# How do substitutions change a minibinder's fit to a thioesterase domain?

The binder covers a surface made of a methionine-rich helix, an exposed strand edge and neighboring loops on its target, a thioesterase domain-containing protein from Alphaproteobacteria. Its own 91 residues meet this surface mainly through two strands and its first and fourth helices.

Target sequence: MNDETPLWQKMASAGAMMIQGTPQARALGMRVVSITEARAVVEVDWREDLVGDPETGVIASGVVTTLLDNSCGVAAFAALSEPTSTATLDLRIDYMRPARKGATIRADAHCYRMTKTVAFVRAFAFDSADETDPVAAAQAAFMMGTSSRMGKNRRPPA

Starting binder sequence: GFKVKLIGGGKEQIVEYPFNDDDIVFLSQIRQLLKASPKYRKEAKRRIKKMIKKTDNPEFRKLLKKLYKDENLSANSFRRHLYDFFEKYIQ

Predicted complex (target, then binder):
Amino acid sequence: MNDETPLWQKMASAGAMMIQGTPQARALGMRVVSITEARAVVEVDWREDLVGDPETGVIASGVVTTLLDNSCGVAAFAALSEPTSTATLDLRIDYMRPARKGATIRADAHCYRMTKTVAFVRAFAFDSADETDPVAAAQAAFMMGTSSRMGKNRRPPA
Amino acid sequence: GFKVKLIGGGKEQIVEYPFNDDDIVFLSQIRQLLKASPKYRKEAKRRIKKMIKKTDNPEFRKLLKKLYKDENLSANSFRRHLYDFFEKYIQ
Repeated sequence: MNDETPLWQKMASAGAMMIQGTPQARALGMRVVSITEARAVVEVDWREDLVGDPETGVIASGVVTTLLDNSCGVAAFAALSEPTSTATLDLRIDYMRPARKGATIRADAHCYRMTKTVAFVRAFAFDSADETDPVAAAQAAFMMGTSSRMGKNRRPPA
Repeated sequence: GFKVKLIGGGKEQIVEYPFNDDDIVFLSQIRQLLKASPKYRKEAKRRIKKMIKKTDNPEFRKLLKKLYKDENLSANSFRRHLYDFFEKYIQ
């Protein structure tokens, strides 16, 4: 028996595809750049039509919000040990500063803890290669649905 | 097509699925219907049947036919069909 395709790869691909298929992701030009087990990198390029403040050219904070939410979702999918649905329980974002005009914004999300019912994800958004200076930070929790028809564990209380 | 870079096990691969943006939008919409409630199964299947006739993408049609043949199509089974279909593109 040869190596089987790791489940995280299939689940991460499905998650990325579903996220890129949303109207939000298409409108923003959001792209999933790379996925590691439990981690995802997602980007959006600067465009004038995404600007929230025309005087400064600063991208709307809602773009950063959407980027962080989607990147956390992909990371959670990549961390799943079984084919299960996820739903956002909580998403808290600290906006530290505006992203620089013209910069591609990169979100790097890591699902750092998985219980039977909850995936905990942390992410940072950057407008440069300097990872000591994020634009925003996110903390997310995702409720994992259980496949009760397959006899899998129910979604227990956390 | 839709490309994603997967990094793990000491290697890196770029997987390209033969789906354009409209195909992906359609799949996302079907997923949202099925997640919203089981009562939308018939509507989801109706849209899938229509897309099977409409699409000019043979790989997309193959996936849609697998989804349509599932008499108990649900959000969970939708995902499993996607996982099974994706496996042949991942090395």

All structures and outcomes here are computed predictions about the interface, not measurements. Each candidate is made from, and compared with, the baseline, meaning the best design so far. Substitutions are always in the binder.

## 1. Phe86→Ile

Phe86, in the binder's fourth helix, rests against target Ser13, Ala14 and Met17. Does the Phe86→Ile candidate bind less well than the starting design?

No, it is predicted to bind better, and it becomes the baseline. Ile86 touches target Lys10 instead. A smaller hydrophobic side chain may let the two helices settle together more comfortably.

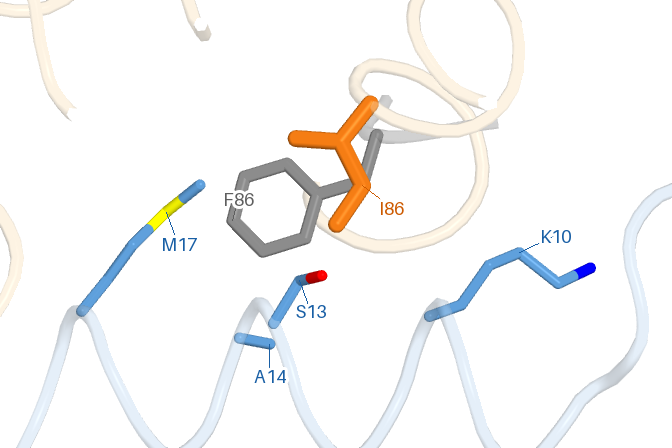
Phe86→Ile, with the old side chain gray, the new one orange, and target Lys10, Ser13, Ala14 and Met17 blue. The close-ups each come from a single predicted structure, whose polar contacts are dashed; the text follows the consensus of the predictions, so the two can differ.

## 2. Tyr83→Ala

One helical turn away, binder Tyr83 contacts target Leu7, Lys10, Met11, Ala14 and Pro83. Does binding survive Tyr83→Ala intact?

Yes, predicted binding improves, and the substitution is kept. Ala83 retains target Lys10 and Met11, while binder Arg79 gains target Met11 and Phe77, and binder Arg80 reaches target Pro83. Removing the ring plausibly gives its neighbors room to approach.

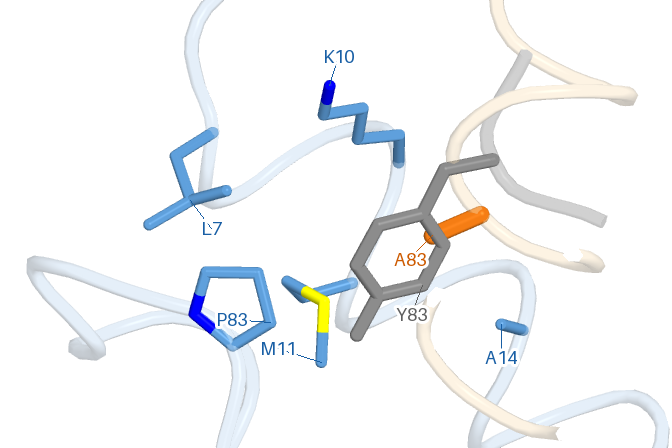
Tyr83→Ala beside target Leu7, Lys10, Met11, Ala14 and Pro83.

## 3. Glu87→Asp

Glu87, also in the binder's fourth helix, hydrogen-bonds to target Thr5 and forms a salt bridge with target Lys10. Does the binder attach better after Glu87→Asp?

No, it is predicted to attach about as before, so the baseline stays. The shorter acid keeps the hydrogen bond and still touches both residues. It loses the salt bridge, which apparently contributes little.

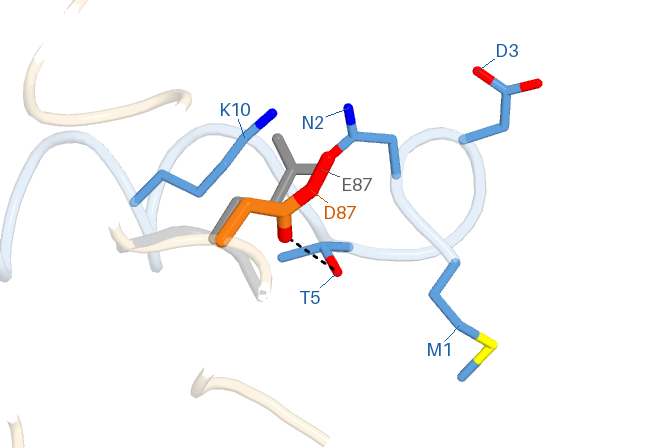
Glu87→Asp near target Thr5 and Lys10.

## 4. Ser28→Asn/Arg31→Tyr

In the binder's first helix, Ser28 touches target Gly21 and hydrogen-bonds to the backbone of target Met18, a residue that binder Arg31 also contacts. After Ser28→Asn/Arg31→Tyr, does the binder hold on more or less avidly?

Less avidly, the prediction suggests, and the pair is dropped. Those contacts persist and Asn28 adds target Thr22, but binder Arg79 and Ala83 lose target Met11. The fourth helix may be displaced, though neither substitution can be blamed alone.

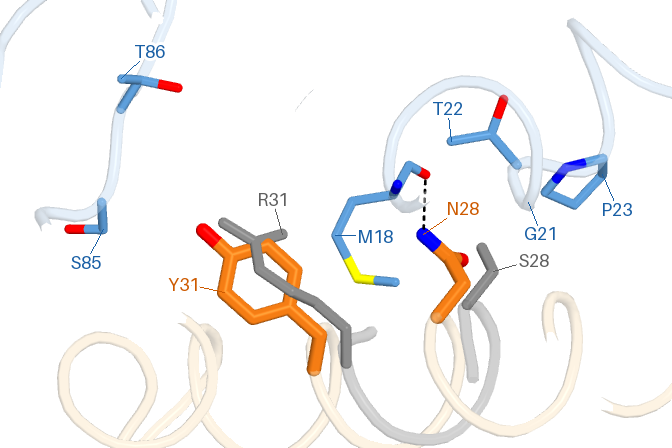
Ser28→Asn/Arg31→Tyr with target Met18, Gly21, Thr22, Ser85 and Thr86.

## 5. Arg79→Leu

Arg79, in the binder's fourth helix, lies against target Met11 and Phe77 and hydrogen-bonds to the backbone of target Thr84. Is Arg79→Leu affinity-enhancing, affinity-reducing or neutral?

Strongly affinity-enhancing in the prediction, making this the new baseline. Leu79 keeps only target Phe77, but binder Arg31, Lys35 and Asn76 gain target Phe77, Ala87 and Thr84, respectively. This largely nonpolar patch probably suits leucine better than a long, charged side chain.

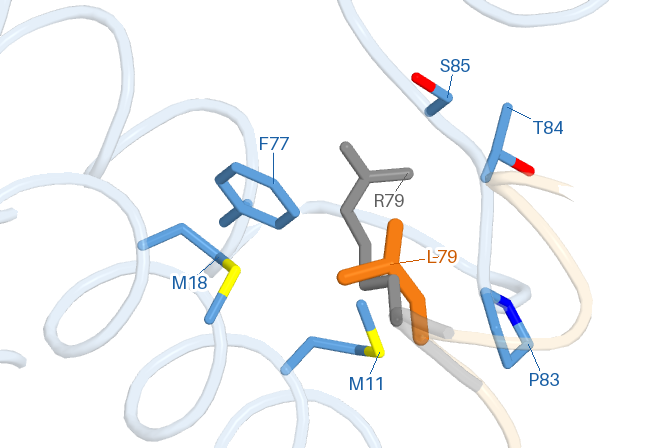
Arg79→Leu among target Met11, Met18, Phe77 and Thr84.

## 6. Leu6→Trp/Val25→Ser

Leu6, on the binder's first strand, nestles among target Trp8, Gln9 and Ile35, while Val25 in its first helix touches target Arg26. Does the Leu6→Trp/Val25→Ser candidate bind less well than the baseline?

Yes, it is predicted to bind far less well and is set aside. Trp6 adds target Ala12 and Ser13, and Ser25 hydrogen-bonds to target Arg26, yet binder Arg31 and Lys35 lose target Phe77 and Ala87. Crowding by tryptophan or the loss of valine's nonpolar surface could be responsible.

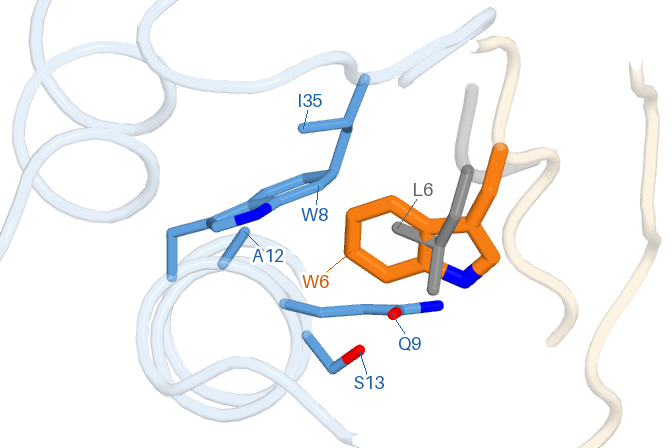
Leu6→Trp among target Trp8, Gln9, Ala12, Ser13 and Ile35.

## 7. Leu6→Val

Binder Leu6 again starts against target Trp8, Gln9 and Ile35. Does binding come through Leu6→Val intact?

No, modelled binding weakens, and leucine stays. Valine touches the same residues, but the binder's first helix loses contacts with target Met18, Phe77 and Ala87. The shorter side chain may fill the site less fully and shift how the binder sits.

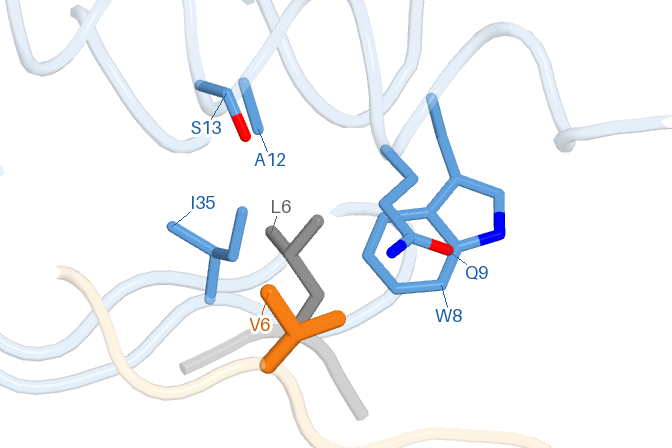
Leu6→Val beside target Trp8, Gln9 and Ile35.

## 8. Lys5→Leu/Leu6→Gly

Binder Lys5 touches target Ser34 and pairs backbone to backbone with target Ile35, while binder Leu6 meets target Trp8, Gln9 and Ile35. Does Lys5→Leu/Leu6→Gly make the binder attach better?

No, it is predicted to attach far less well, and the baseline stands. Leu5 touches target Val33, Gly6 has no stable contact, and binder positions 5 and 7 lose their backbone hydrogen bonds to target Ile35. The strand pairing seems to come undone, perhaps through glycine's flexibility, although the two effects cannot be separated.

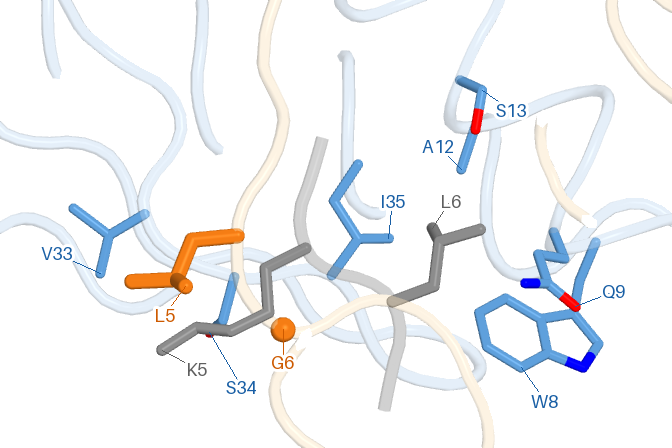
Lys5→Leu/Leu6→Gly with target Trp8, Gln9, Val33, Ser34 and Ile35.

## 9. Lys5→Gln/Leu79→Val

Binder Lys5 runs alongside target Ser34 and Ile35, and binder Leu79 leans on target Phe77. After Lys5→Gln/Leu79→Val, is binding more or less avid?

Less avid, by prediction, so neither substitution is kept. Gln5 preserves lysine's contacts. Val79 trades target Phe77 for Met11, Met18, Thr84 and Ser85, and binder Asn76 loses target Thr84. Reaching the aromatic ring may matter, but a cost at position 5 is also possible.

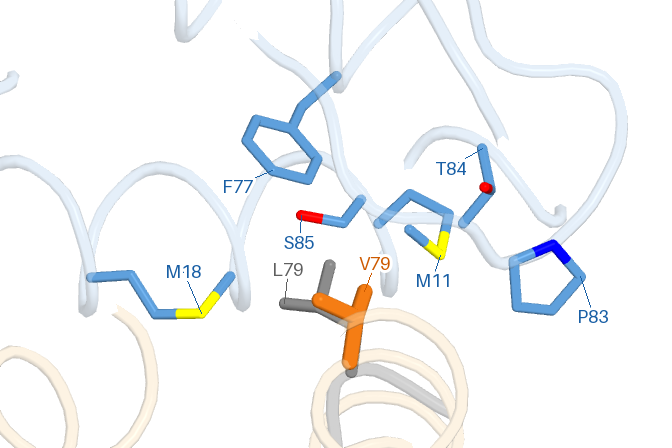
Leu79→Val among target Met11, Met18, Phe77, Thr84 and Ser85.

## 10. Ile24→Phe

Ile24, in the binder's first helix, sits on target Met17. Does Ile24→Phe enhance affinity, reduce it or leave it alone?

It greatly reduces predicted affinity and is discarded. Phe24 adds target Gln20, but binder Ser28 loses its hydrogen bond and packing with target Met18, and binder Arg31 loses target Phe77. The ring probably props the helix away from the target.

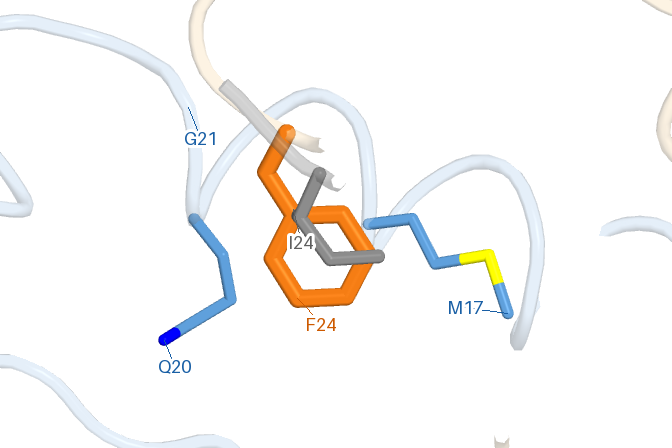
Ile24→Phe beside target Met17, Gln20 and Gly21.

## 11. Ile7→Trp

Ile7, on the binder's first strand, shares a backbone hydrogen bond with target Ile35 and touches target Thr36. Does the Ile7→Trp candidate bind less well than the baseline?

Yes, computed binding is far weaker, so isoleucine remains. Trp7 keeps both interactions, and only the contact between binder Asn76 and target Thr84 disappears. The contacts do not explain so large a drop.

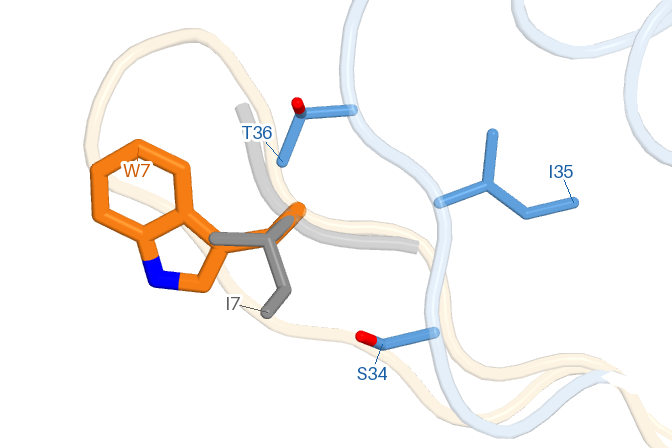
Ile7→Trp alongside target Ser34, Ile35 and Thr36.

## 12. Ile24→Val

Binder Ile24 has target Met17 as its partner. Does binding survive Ile24→Val intact?

Yes, it is predicted to be intact, though no better, and the baseline is unchanged. Val24 still touches target Met17. A compact branched side chain seems sufficient where phenylalanine appears too bulky.

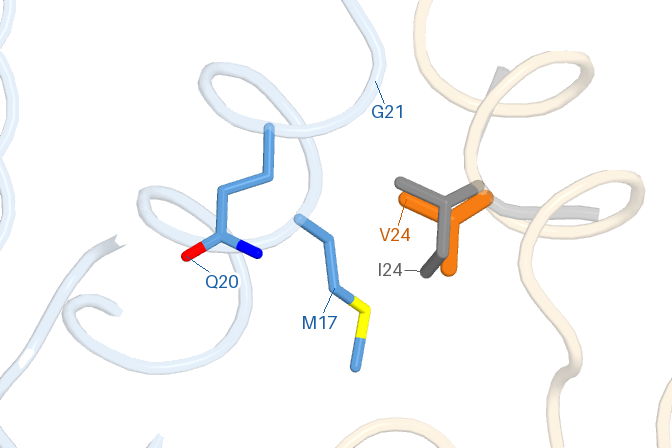
Ile24→Val near target Met17, Gln20 and Gly21.

## 13. Arg31→Tyr/Glu87→Asp

Binder Arg31 contacts target Met18 and Phe77 and hydrogen-bonds to the backbone of target Thr86. Binder Glu87 has its hydrogen bond to target Thr5 and salt bridge to target Lys10. Does the binder attach better after Arg31→Tyr/Glu87→Asp?

Yes, it is expected to attach better, and both substitutions enter the baseline. Tyr31 preserves arginine's interactions and adds target Ser85, which binder Lys35 and Asn76 now also engage. Asp87 keeps the hydrogen bond but loses the salt bridge. Tyrosine may suit a site with both nonpolar and polar partners, but neither substitution is tested alone on this baseline, so the gain belongs to the pair.

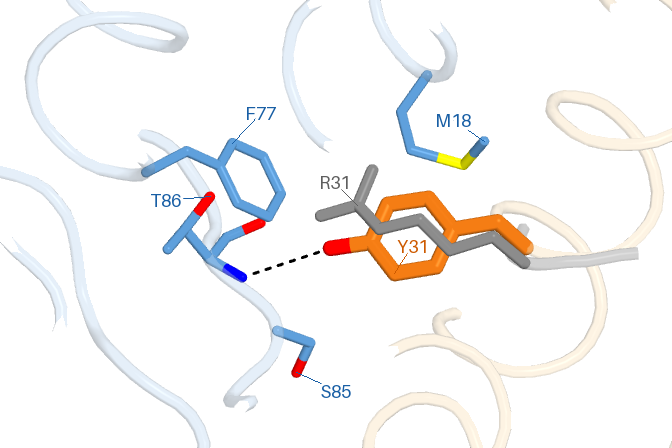
Arg31→Tyr among target Met18, Phe77, Ser85 and Thr86.

## 14. Tyr17→Leu

Tyr17, on the binder's second strand, lies against target Ser13 and Met17, hydrogen-bonding to the serine. After Tyr17→Leu, does the binder hold on more or less avidly?

Apparently neither: predicted binding looks unchanged, and tyrosine stays. Leu17 only grazes target Met17, while binder Val4 and Ile86 pick up target Ser13, which may offset the lost interactions.

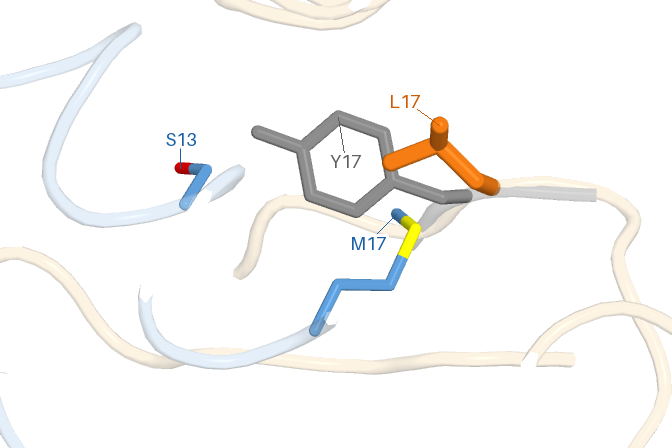
Tyr17→Leu beside target Ser13 and Met17.

## 15. Ile7→Val

Binder Ile7 pairs with the backbone of target Ile35 and rests on target Thr36. Is Ile7→Val affinity-enhancing, affinity-reducing or neutral?

Neutral, as modelled, and it is not carried forward. Valine keeps both interactions. Like isoleucine, and unlike tryptophan, it is compact and branches next to the backbone, a shape that probably suits this strand.

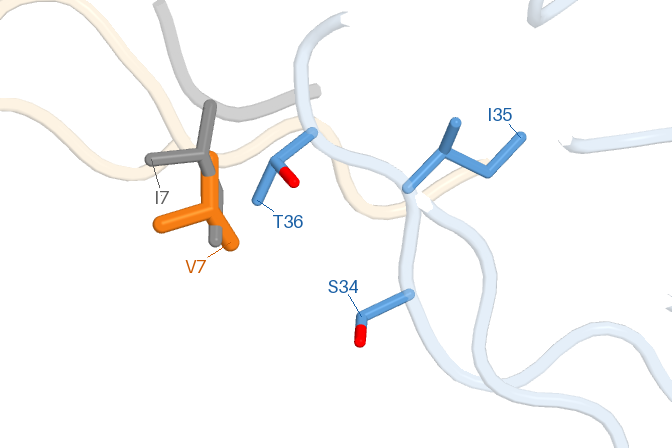
Ile7→Val alongside target Ser34, Ile35 and Thr36.

## 16. Ser74→Asp

Ser74 lies in a binder loop and makes no lasting contact with the target. Does the Ser74→Asp candidate bind less well than the baseline?

No, it is predicted to bind about as well, and the baseline stands. Asp74 finds no consistent partner either, so the added charge presumably has little to act on.

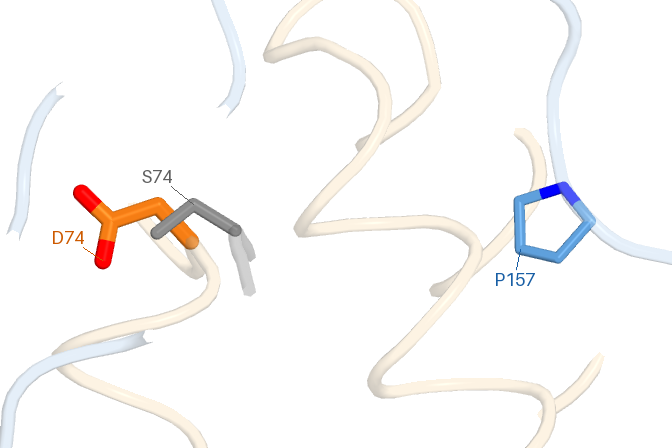
Ser74→Asp shown with target Pro157.

## 17. Phe2→Ile

Phe2, early in the binder's first strand, covers target Ala16, Met17 and Gln20. Does binding remain intact after Phe2→Ile?

Yes, computed binding holds steady, and without a gain phenylalanine stays. Ile2 retains only target Met17, while binder Val4 gains target Ser13. The ring's wider reach appears dispensable.

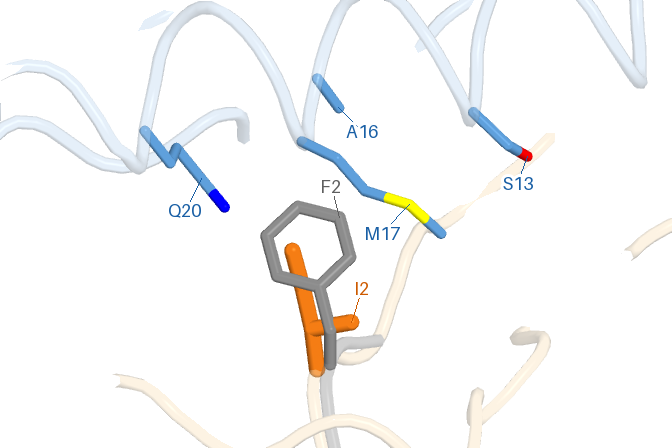
Phe2→Ile near target Ser13, Ala16, Met17 and Gln20.

## 18. Asn76→Asp

Asn76, in the binder's fourth helix, hydrogen-bonds to the backbone and side chain of target Ser85. Does the binder attach better after Asn76→Asp?

No, predicted attachment is about as before, so asparagine remains. Asp76 keeps those bonds and also hydrogen-bonds to target Thr84, while binder Lys35 loses target Ser85. An extra surface hydrogen bond may bring little because water competes for the same groups.

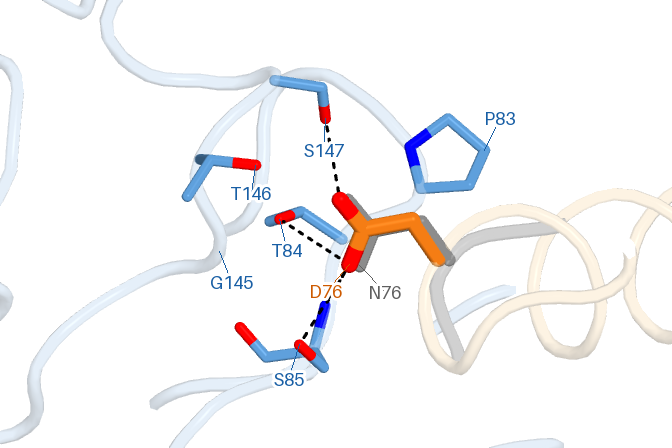
Asn76→Asp beside target Pro83, Thr84 and Ser85.

## Which design comes out best?

Candidate 13 does, with far better predicted binding than the start. It carries Arg31→Tyr/Arg79→Leu/Tyr83→Ala/Phe86→Ile/Glu87→Asp, and its interface is modelled with confidence.

Final binder sequence: GFKVKLIGGGKEQIVEYPFNDDDIVFLSQIYQLLKASPKYRKEAKRRIKKMIKKTDNPEFRKLLKKLYKDENLSANSFLRHLADFIDKYIQ

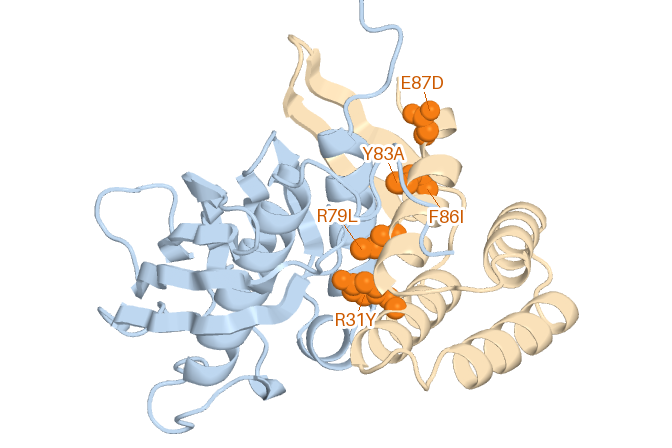
The final complex, with the target pale blue, the binder pale orange and side chains that differ from the start as orange spheres.

## What does this target want from a binder?

Along the target's strand edge, the predictions favor backbone pairing between binder positions 5 and 7 and target Ile35. Leucine is preferred at position 6, against target Trp8 and Gln9, and isoleucine or valine at 7.

In the binder's fourth helix, they favor modest nonpolar side chains: leucine at 79 against target Phe77, which gives the largest gain, alanine at 83 and isoleucine at 86. In the first helix, they favor isoleucine or valine at 24 on target Met17, keeping Ser28 bonded to the backbone of target Met18, and tyrosine at 31 when paired with aspartate at 87. Binder positions 2, 17, 74 and 76 each tolerate the one alternative tried.

The predictions argue against tryptophan at 7, phenylalanine at 24, valine at 6 and arginine at 79, and against the paired substitutions that put tryptophan or glycine at 6, asparagine at 28 or valine at 79. A side chain that touches more of the target does not necessarily help, and one that lets its neighbors sit closely often seems to do more.